# Mutating a minibinder against a dioxygenase

The target is a dioxygenase from Pseudomonadota.

Target sequence: MACTNEISAAPVLFLSHGGGPLPLLGHSGHAEMVRTFEKLRTGLPPSPAAIILISAHWEAQPVEVTGGATPSLIYDYYGFPPESYGIKYPALGKPELATAVSRHLNEQGIPSQINGRRGFDHGMFIPLRMLYPKADIPVVQLSLDASLDPGLHVRVGRALREFRAQNIMIIGSGFSFHNLSVFFSPKTPTAGVSIADFTQWLDAVMSGQELSEEERTARLEQWEQAPSARFCHPREEHLLPLHCCFGASGSAVSEIYSFKTMGVESRCYLWNT

Starting binder: MKTIKELIEEFQKLAKKIIEELENDEFDEDEFDELTKILKQIMEMAKDDDEDLLANAFFQYIYIADKVKQIRKR

Predicted structure:
Amino acid sequence: MACTNEISAAPVLFLSHGGGPLPLLGHSGHAEMVRTFEKLRTGLPPSPAAIILISAHWEAQPVEVTGGATPSLIYDYYGFPPESYGIKYPALGKPELATAVSRHLNEQGIPSQINGRRGFDHGMFIPLRMLYPKADIPVVQLSLDASLDPGLHVRVGRALREFRAQNIMIIGSGFSFHNLSVFFSPKTPTAGVSIADFTQWLDAVMSGQELSEEERTARLEQWEQAPSARFCHPREEHLLPLHCCFGASGSAVSEIYSFKTMGVESRCYLWNT
Amino acid sequence: MKTIKELIEEFQKLAKKIIEELENDEFDEDEFDELTKILKQIMEMAKDDDEDLLANAFFQYIYIADKVKQIRKR
Repeated sequence: MACTNEISAAPVLFLSHGGGPLPLLGHSGHAEMVRTFEKLRTGLPPSPAAIILISAHWEAQPVEVTGGATPSLIYDYYGFPPESYGIKYPALGKPELATAVSRHLNEQGIPSQINGRRGFDHGMFIPLRMLYPKADIPVVQLSLDASLDPGLHVRVGRALREFRAQNIMIIGSGFSFHNLSVFFSPKTPTAGVSIADFTQWLDAVMSGQELSEEERTARLEQWEQAPSARFCHPREEHLLPLHCCFGASGSAVSEIYSFKTMGVESRCYLWNT
Repeated sequence: MKTIKELIEEFQKLAKKIIEELENDEFDEDEFDELTKILKQIMEMAKDDDEDLLANAFFQYIYIADKVKQIRKR
């Protein structure tokens, strides 16, 4: 039997990425997130060959993949202080990886195409500025499918799984809770219970050692049946990167990172297996 | 009767003014109250396909509110 060249699967990471540029602007409601990301960074490989990142802030049909070698940044926010438009993250793309990803998705029956002109949105560069501040790892972004179908996103993730053996990290950049009105309004006891119920359901599905991959898949496909699901995600675009992360891993998470963002229970999930 | 686009334009104009004032430690409680009022009107009018506009205004407001909170603690 040939000795493997240490082809351990690169990790999969789901991020709750906060509110726009606020994590980098010293916003007090993101201080706990920033500290948690510093801790999370120590558990990540220092030099994966590349990162495939699925951002909640890009929806397309068919699924699109950034194909540029030197993508620009998209400051997909407006009206913030000027320093937020001066944020730099000069990570390179990886066109050959983008081609391989798009081809493989199509081979798996998931329509996909290259977008040679799209840059990196803030769902990529805000969190990566904290996790990989040198910007020396090539990145390919992948859109959500505009259908927002949970089963399709698990399948997208499953198609990405094989790239992990090439030392390619998979990151889903969303938010475990995304009801905007809750961030604006004082949190009521009822809202607190609803958030806790949904978050506990997520943790149980992600970490339950007794669940088979098939059982976890079914629960994530039926995420709307979870307690308080639609209160926590009136629209699911910030959750669905988690579906991709699970698809890319197939197992229970290795670690859960818990923190509050703007007063709301938030999660990052890490798979090392 | 104002459209959501007109309310967002009013919000942006006022938010920019408030941010400039906050950078100079010049803060007007009546302006912040008005900003809050405009945001509530936007929230009441927003539809499912307005979510990106609402999200941006929302995080601008949260940024401003944090700065206001810091000033009030002085």

Every structure and binding effect described here is predicted by computation, not measured.

## Design 1

Q: What do the binder mutations T36→V, N56→F and F59→I do together?

A: Predicted binding is far weaker, so the starting design stays. Originally, on helix 3, N56 hydrogen-bonds to the backbone of target Y78, and F59 nestles among target G19, L22, F80, L180 and M262. T36, on helix 2, has no lasting contact. The mutant cannot be placed reliably, so blaming the lost amide or ring is an inference.

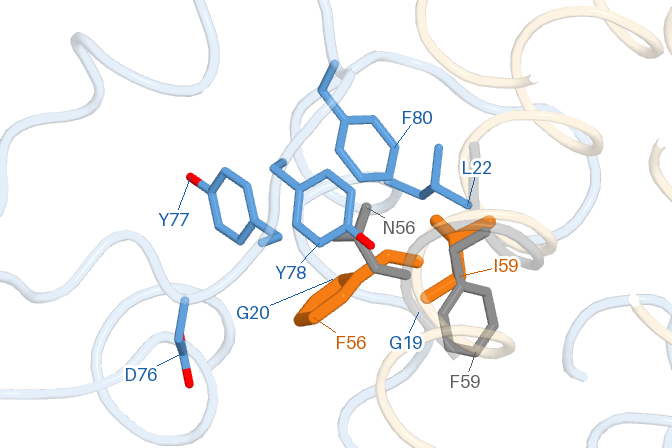
F59→I and N56→F near target G19, L22, Y78 and F80, with old side chains gray, new ones orange and target residues blue. Each close-up shows one of several predicted models, with close polar atoms joined by dashes; some don't hold up in repeat predictions, and the text doesn't count them.

## Design 2

Q: How does Q60→K, on helix 3, fare?

A: It is predicted to be deleterious and is dropped. Q60 lies against target G79 and F80 and hydrogen-bonds to the G79 backbone. This uncharged loop may accommodate a long, charged lysine poorly, but the mutant's position on the target is uncertain.

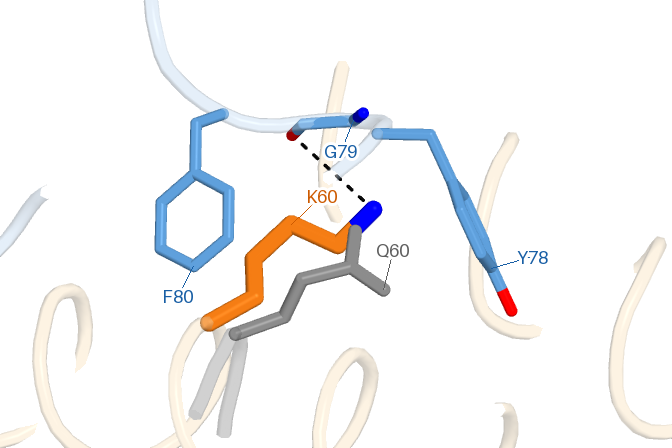
Q60→K beside target Y78, G79 and F80.

## Design 3

Q: What follows from L54→F, also on helix 3?

A: Predicted binding is stronger, making this the running best. Leucine only grazes target L180, whereas phenylalanine rests against it, plausibly burying more nonpolar surface. Binder I62 also gains a backbone hydrogen bond to target H27, while binder A55 loses contact with L180.

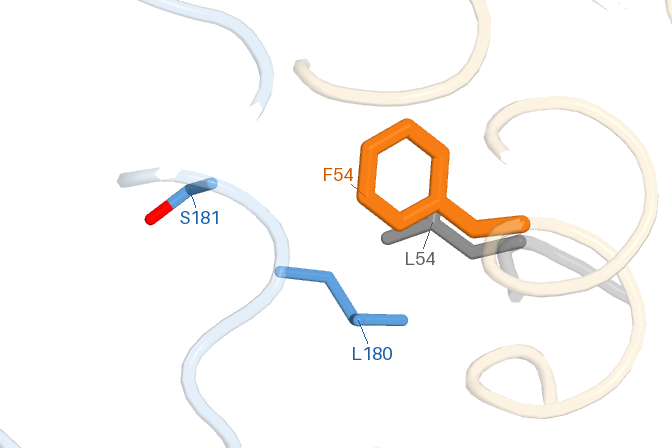
L54→F beside target L180 and S181.

## Design 4

Q: What if E23→R on helix 1 joins F58→V and Y63→I on helix 3?

A: The set is predicted to be deleterious and is not kept. Residue 23 remains peripheral. Residue 58 trades target F183 and F184 for L180, and residue 63 trades target L25 and P81 for F80. Binder E51 gains a hydrogen bond to target H178, but those from binder I62 to target H27 and from binder D66 to the backbone of target S28 disappear. Removing the broad aromatic rings may be the cost, though neither change is isolated.

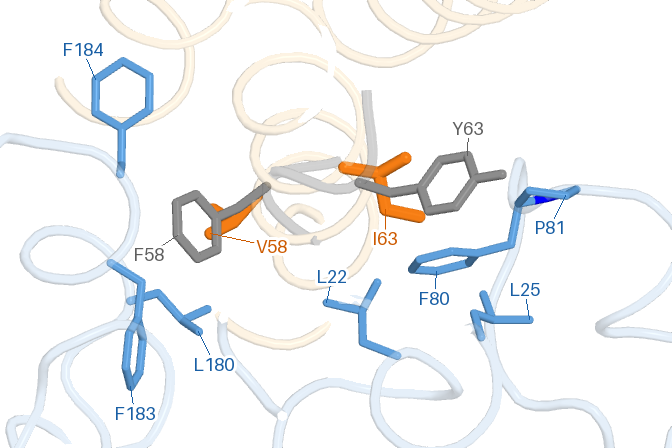
Y63→I and F58→V with target L22, L25, P81, L180, F183 and F184.

## Design 5

Q: How does F59→H affect the running best?

A: Binding is predicted to weaken, so F59 stays. Histidine still meets target G19, L22 and F80 but not L180 or M262, and binder I62 stops packing against target H27. A smaller, more polar ring probably fills this hydrophobic pocket less well.

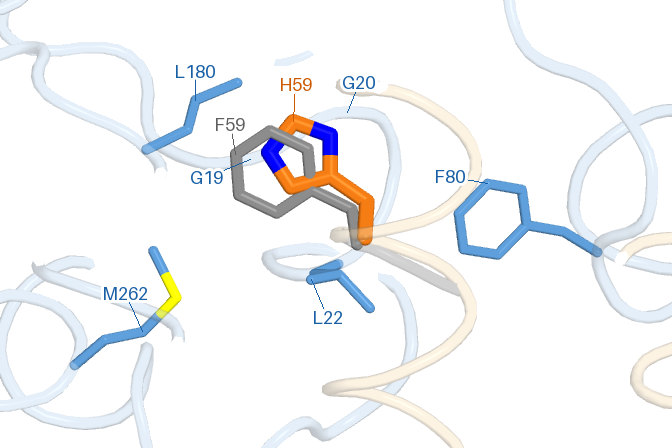
F59→H among target G19, L22, F80, L180 and M262.

## Design 6

Q: What does Q12→W do on helix 1?

A: It is predicted to be neutral and is not adopted. Glutamine already touches target Y78. Tryptophan extends the contact to G79, but covering more of the loop here brings no evident gain.

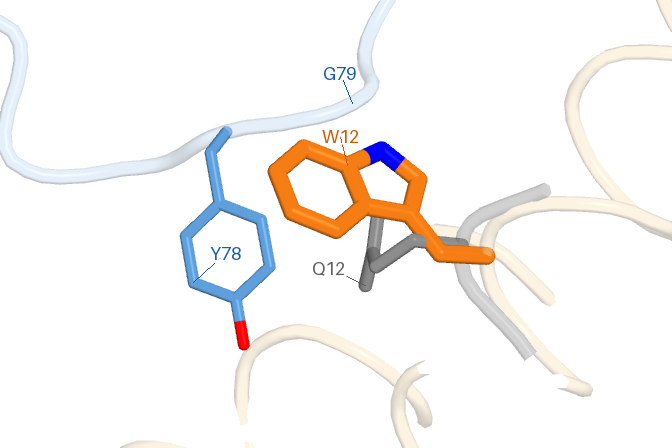
Q12→W beside target Y78 and G79.

## Design 7

Q: What is the effect of Q60→V?

A: The mutation is predicted to be beneficial and joins F54 in the running best. Valine gives up the hydrogen bond to target G79 yet still sits against G79 and F80, suggesting that a compact nonpolar fit matters more. Elsewhere, binder A55 regains target L180, binder M43 leaves target S181, and binder E23 nears the similarly charged target E83.

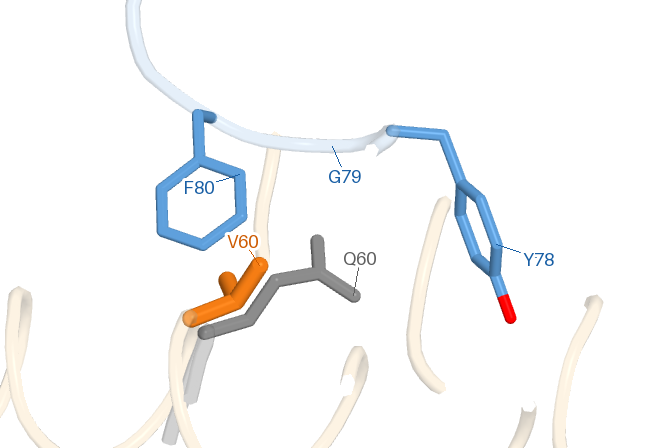
Q60→V beside target Y78, G79 and F80.

## Design 8

Q: And V60→Y at the same position?

A: Predicted binding is much weaker, and valine stays. Tyrosine restores the hydrogen bond to target G79 and reaches P81, but binder I19 loses P81 and binder F59 loses target F80. The large ring seems to crowd its neighbours off the loop.

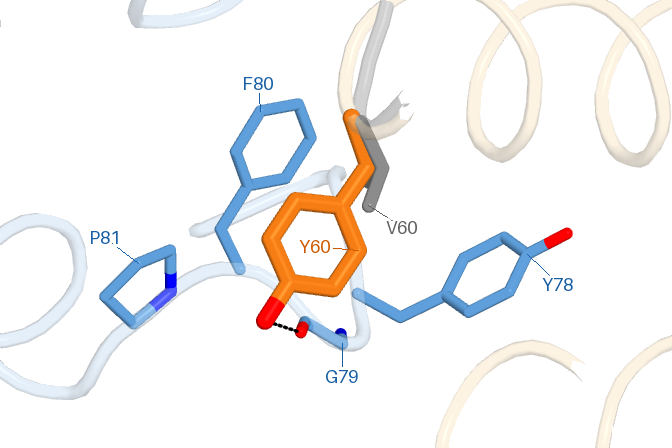
V60→Y with target Y78, G79, F80 and P81.

## Design 9

Q: How do Q12→Y, I19→L and D66→S fare together?

A: They are predicted to be deleterious and are discarded. On helix 1, Y12 keeps target Y78 and adds G79, while L19 keeps target P81. Late in helix 3, D66 hydrogen-bonds to both the backbone and side chain of target S28, whereas serine merely brushes H27 and S28. Losing those bonds is a likely cause, though it is not tested alone.

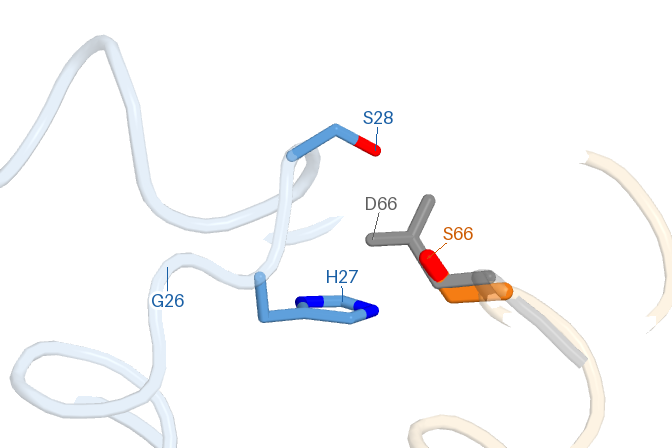
D66→S near target G26, H27 and S28.

## Design 10

Q: What comes of K40→R on helix 2?

A: Predicted binding is about the same, and K40 is retained. Lysine leans on target F184, while arginine finds no stable partner, so this contact appears to contribute little.

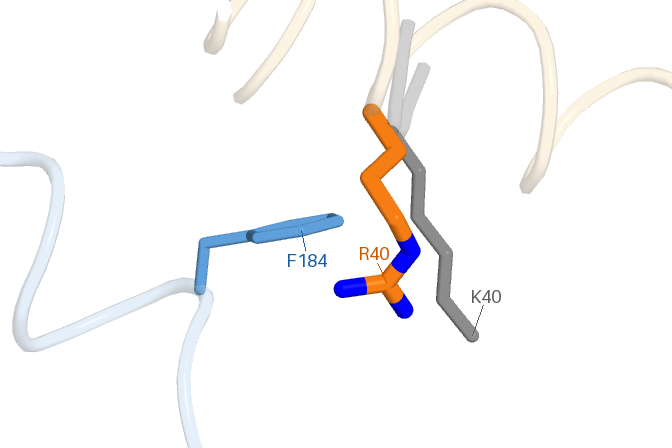
K40→R near target F184.

## Design 11

Q: What happens with F54→N?

A: The change is predicted to be neutral, and F54 remains. In the running best, the ring now only skims target L180, and asparagine makes no persistent contact. That looseness may explain why a once helpful residue is replaceable.

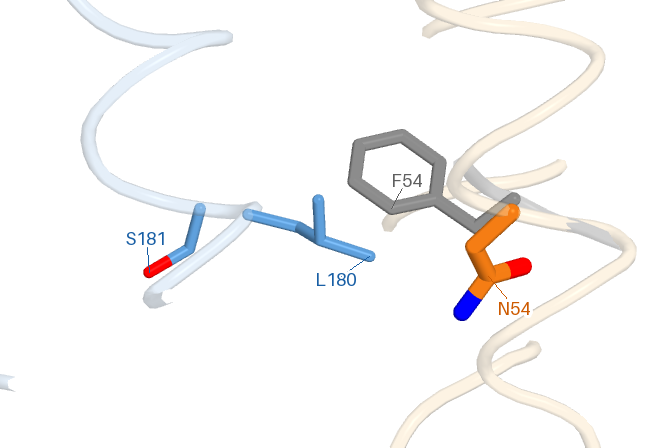
F54→N near target L180 and S181.

## Design 12

Q: What about I19→Y, L39→N and A55→L, one on each helix?

A: Predicted binding is weaker, so none is kept. Y19 adds target G79 and F80 to its P81 contact, hydrogen-bonding to the G79 backbone, and L55 retains target L180. However, polar N39 abandons target F184, and binder F59 loses L180. These hydrophobic losses may outweigh the gains, but the mutations' effects cannot be separated.

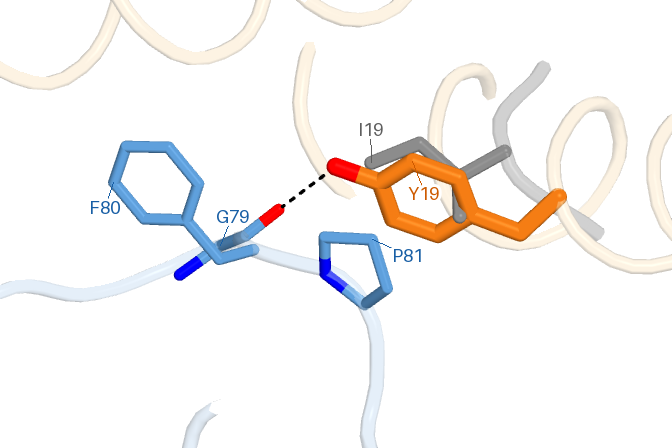
I19→Y beside target G79, F80 and P81.

## Design 13

Q: What results from I8→M, M43→F and D66→N?

A: The combination is predicted to be strongly deleterious and is dropped. Residue 8, on helix 1, stays off the interface, while F43, on helix 2, keeps target F184 and adds S181. N66 still hydrogen-bonds to target S28, but no longer to its backbone. Aspartate's carboxylate may be the better acceptor there, although the other mutations could share the blame.

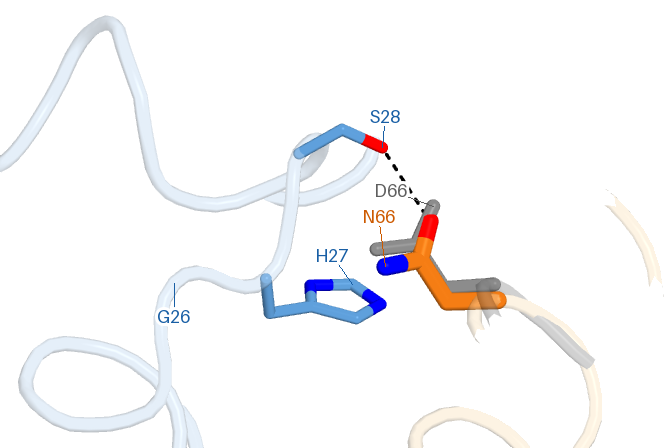
D66→N near target G26, H27 and S28.

## Design 14

Q: How does V60→F compare with the running best?

A: Its predicted binding is far weaker, so V60 stays. Phenylalanine touches target G79 and F80 as valine does, and binder L53 gains target Y78. As with tyrosine, though, binder I19 parts from target P81, which points to bulk rather than the hydroxyl as the problem.

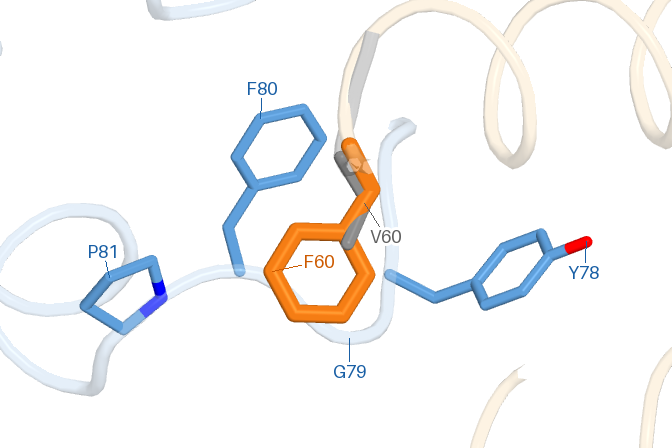
V60→F with target Y78, G79, F80 and P81.

## Design 15

Q: What do E51→Y, A55→E and F59→Y do along helix 3?

A: Together they are predicted to be beneficial, and all enter the running best. Y51 lightly touches target H178 and L180, where E51 has no settled contact. E55 keeps L180 and adds a hydrogen bond to H178, which alanine's side chain cannot make. Y59 preserves phenylalanine's pocket contacts. The new bond is a plausible explanation, but the credit belongs to the set.

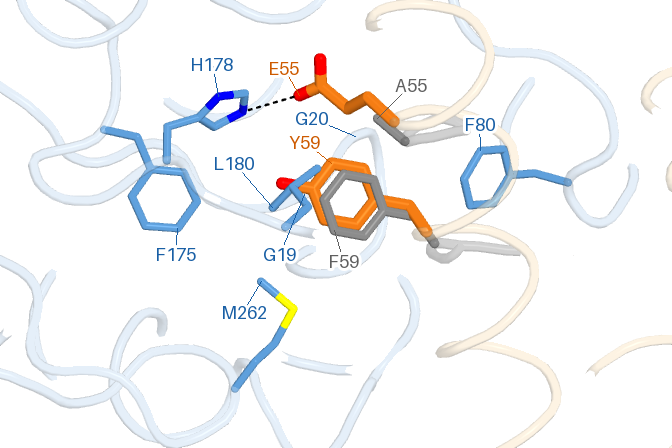
F59→Y and A55→E among target G19, F80, H178, L180 and M262.

## Design 16

Q: How does L39→V on helix 2 turn out?

A: Predicted binding is essentially unchanged, and L39 is kept. Both nonpolar side chains reach target F184, so the shorter one apparently suffices.

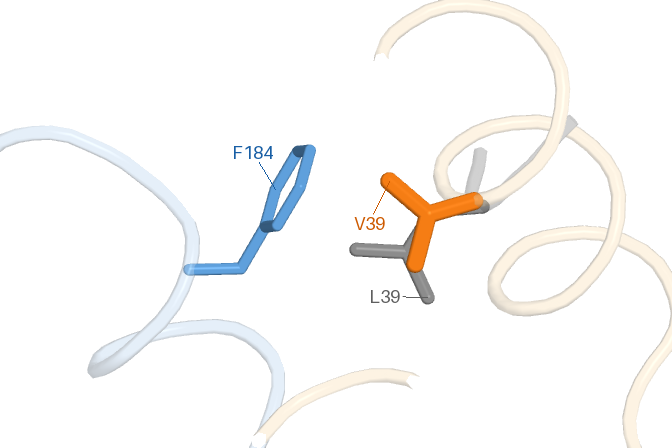
L39→V beside target F184.

## Design 17

Q: What does V60→W bring?

A: It is predicted to be highly deleterious and is not adopted. Tryptophan keeps target G79 and F80 and hydrogen-bonds to the G79 backbone. Yet binder I19 again loses target P81, and binder D66 stops packing against target S28, consistent with crowding by an oversized ring.

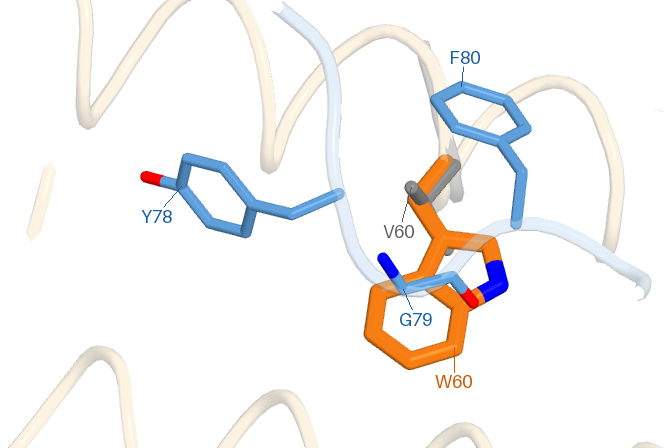
V60→W beside target Y78, G79 and F80.

## What this target wants from a binder

The overall best is design 15, carrying E51→Y, L54→F, A55→E, F59→Y and Q60→V. Its interface is modelled confidently, and its predicted binding is far stronger than the starting binder's.

Final binder: MKTIKELIEEFQKLAKKIIEELENDEFDEDEFDELTKILKQIMEMAKDDDYDLFENAFYVYIYIADKVKQIRKR

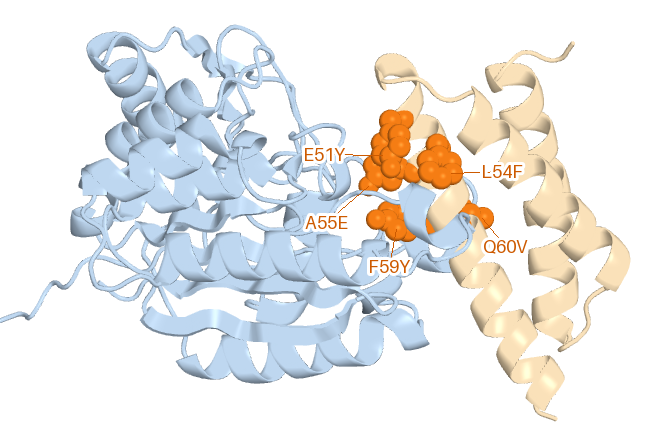
The final complex, with the target pale blue, the binder pale orange and side chains that differ from the start as orange spheres.

Binder helix 3 carries most of the interface. The predictions favor phenylalanine or tyrosine at 59, in the pocket lined by target L22, F80, L180 and M262, and compact valine at 60, against target G79 and F80. Phenylalanine at 54 helps initially but is later replaceable.

On the less certain evidence of combined mutations, they favor aromatic rings at 58 and 63, aspartate at 66 facing target S28, and glutamate at 55 facing target H178. Helices 1 and 2 add contacts with target P81 and F184, respectively, and tolerate the single mutations tried at 12, 39 and 40.

The predictions disfavor histidine at 59, lysine at 60 and especially aromatic rings at 60, which separate binder I19 from target P81 even when they add a hydrogen bond.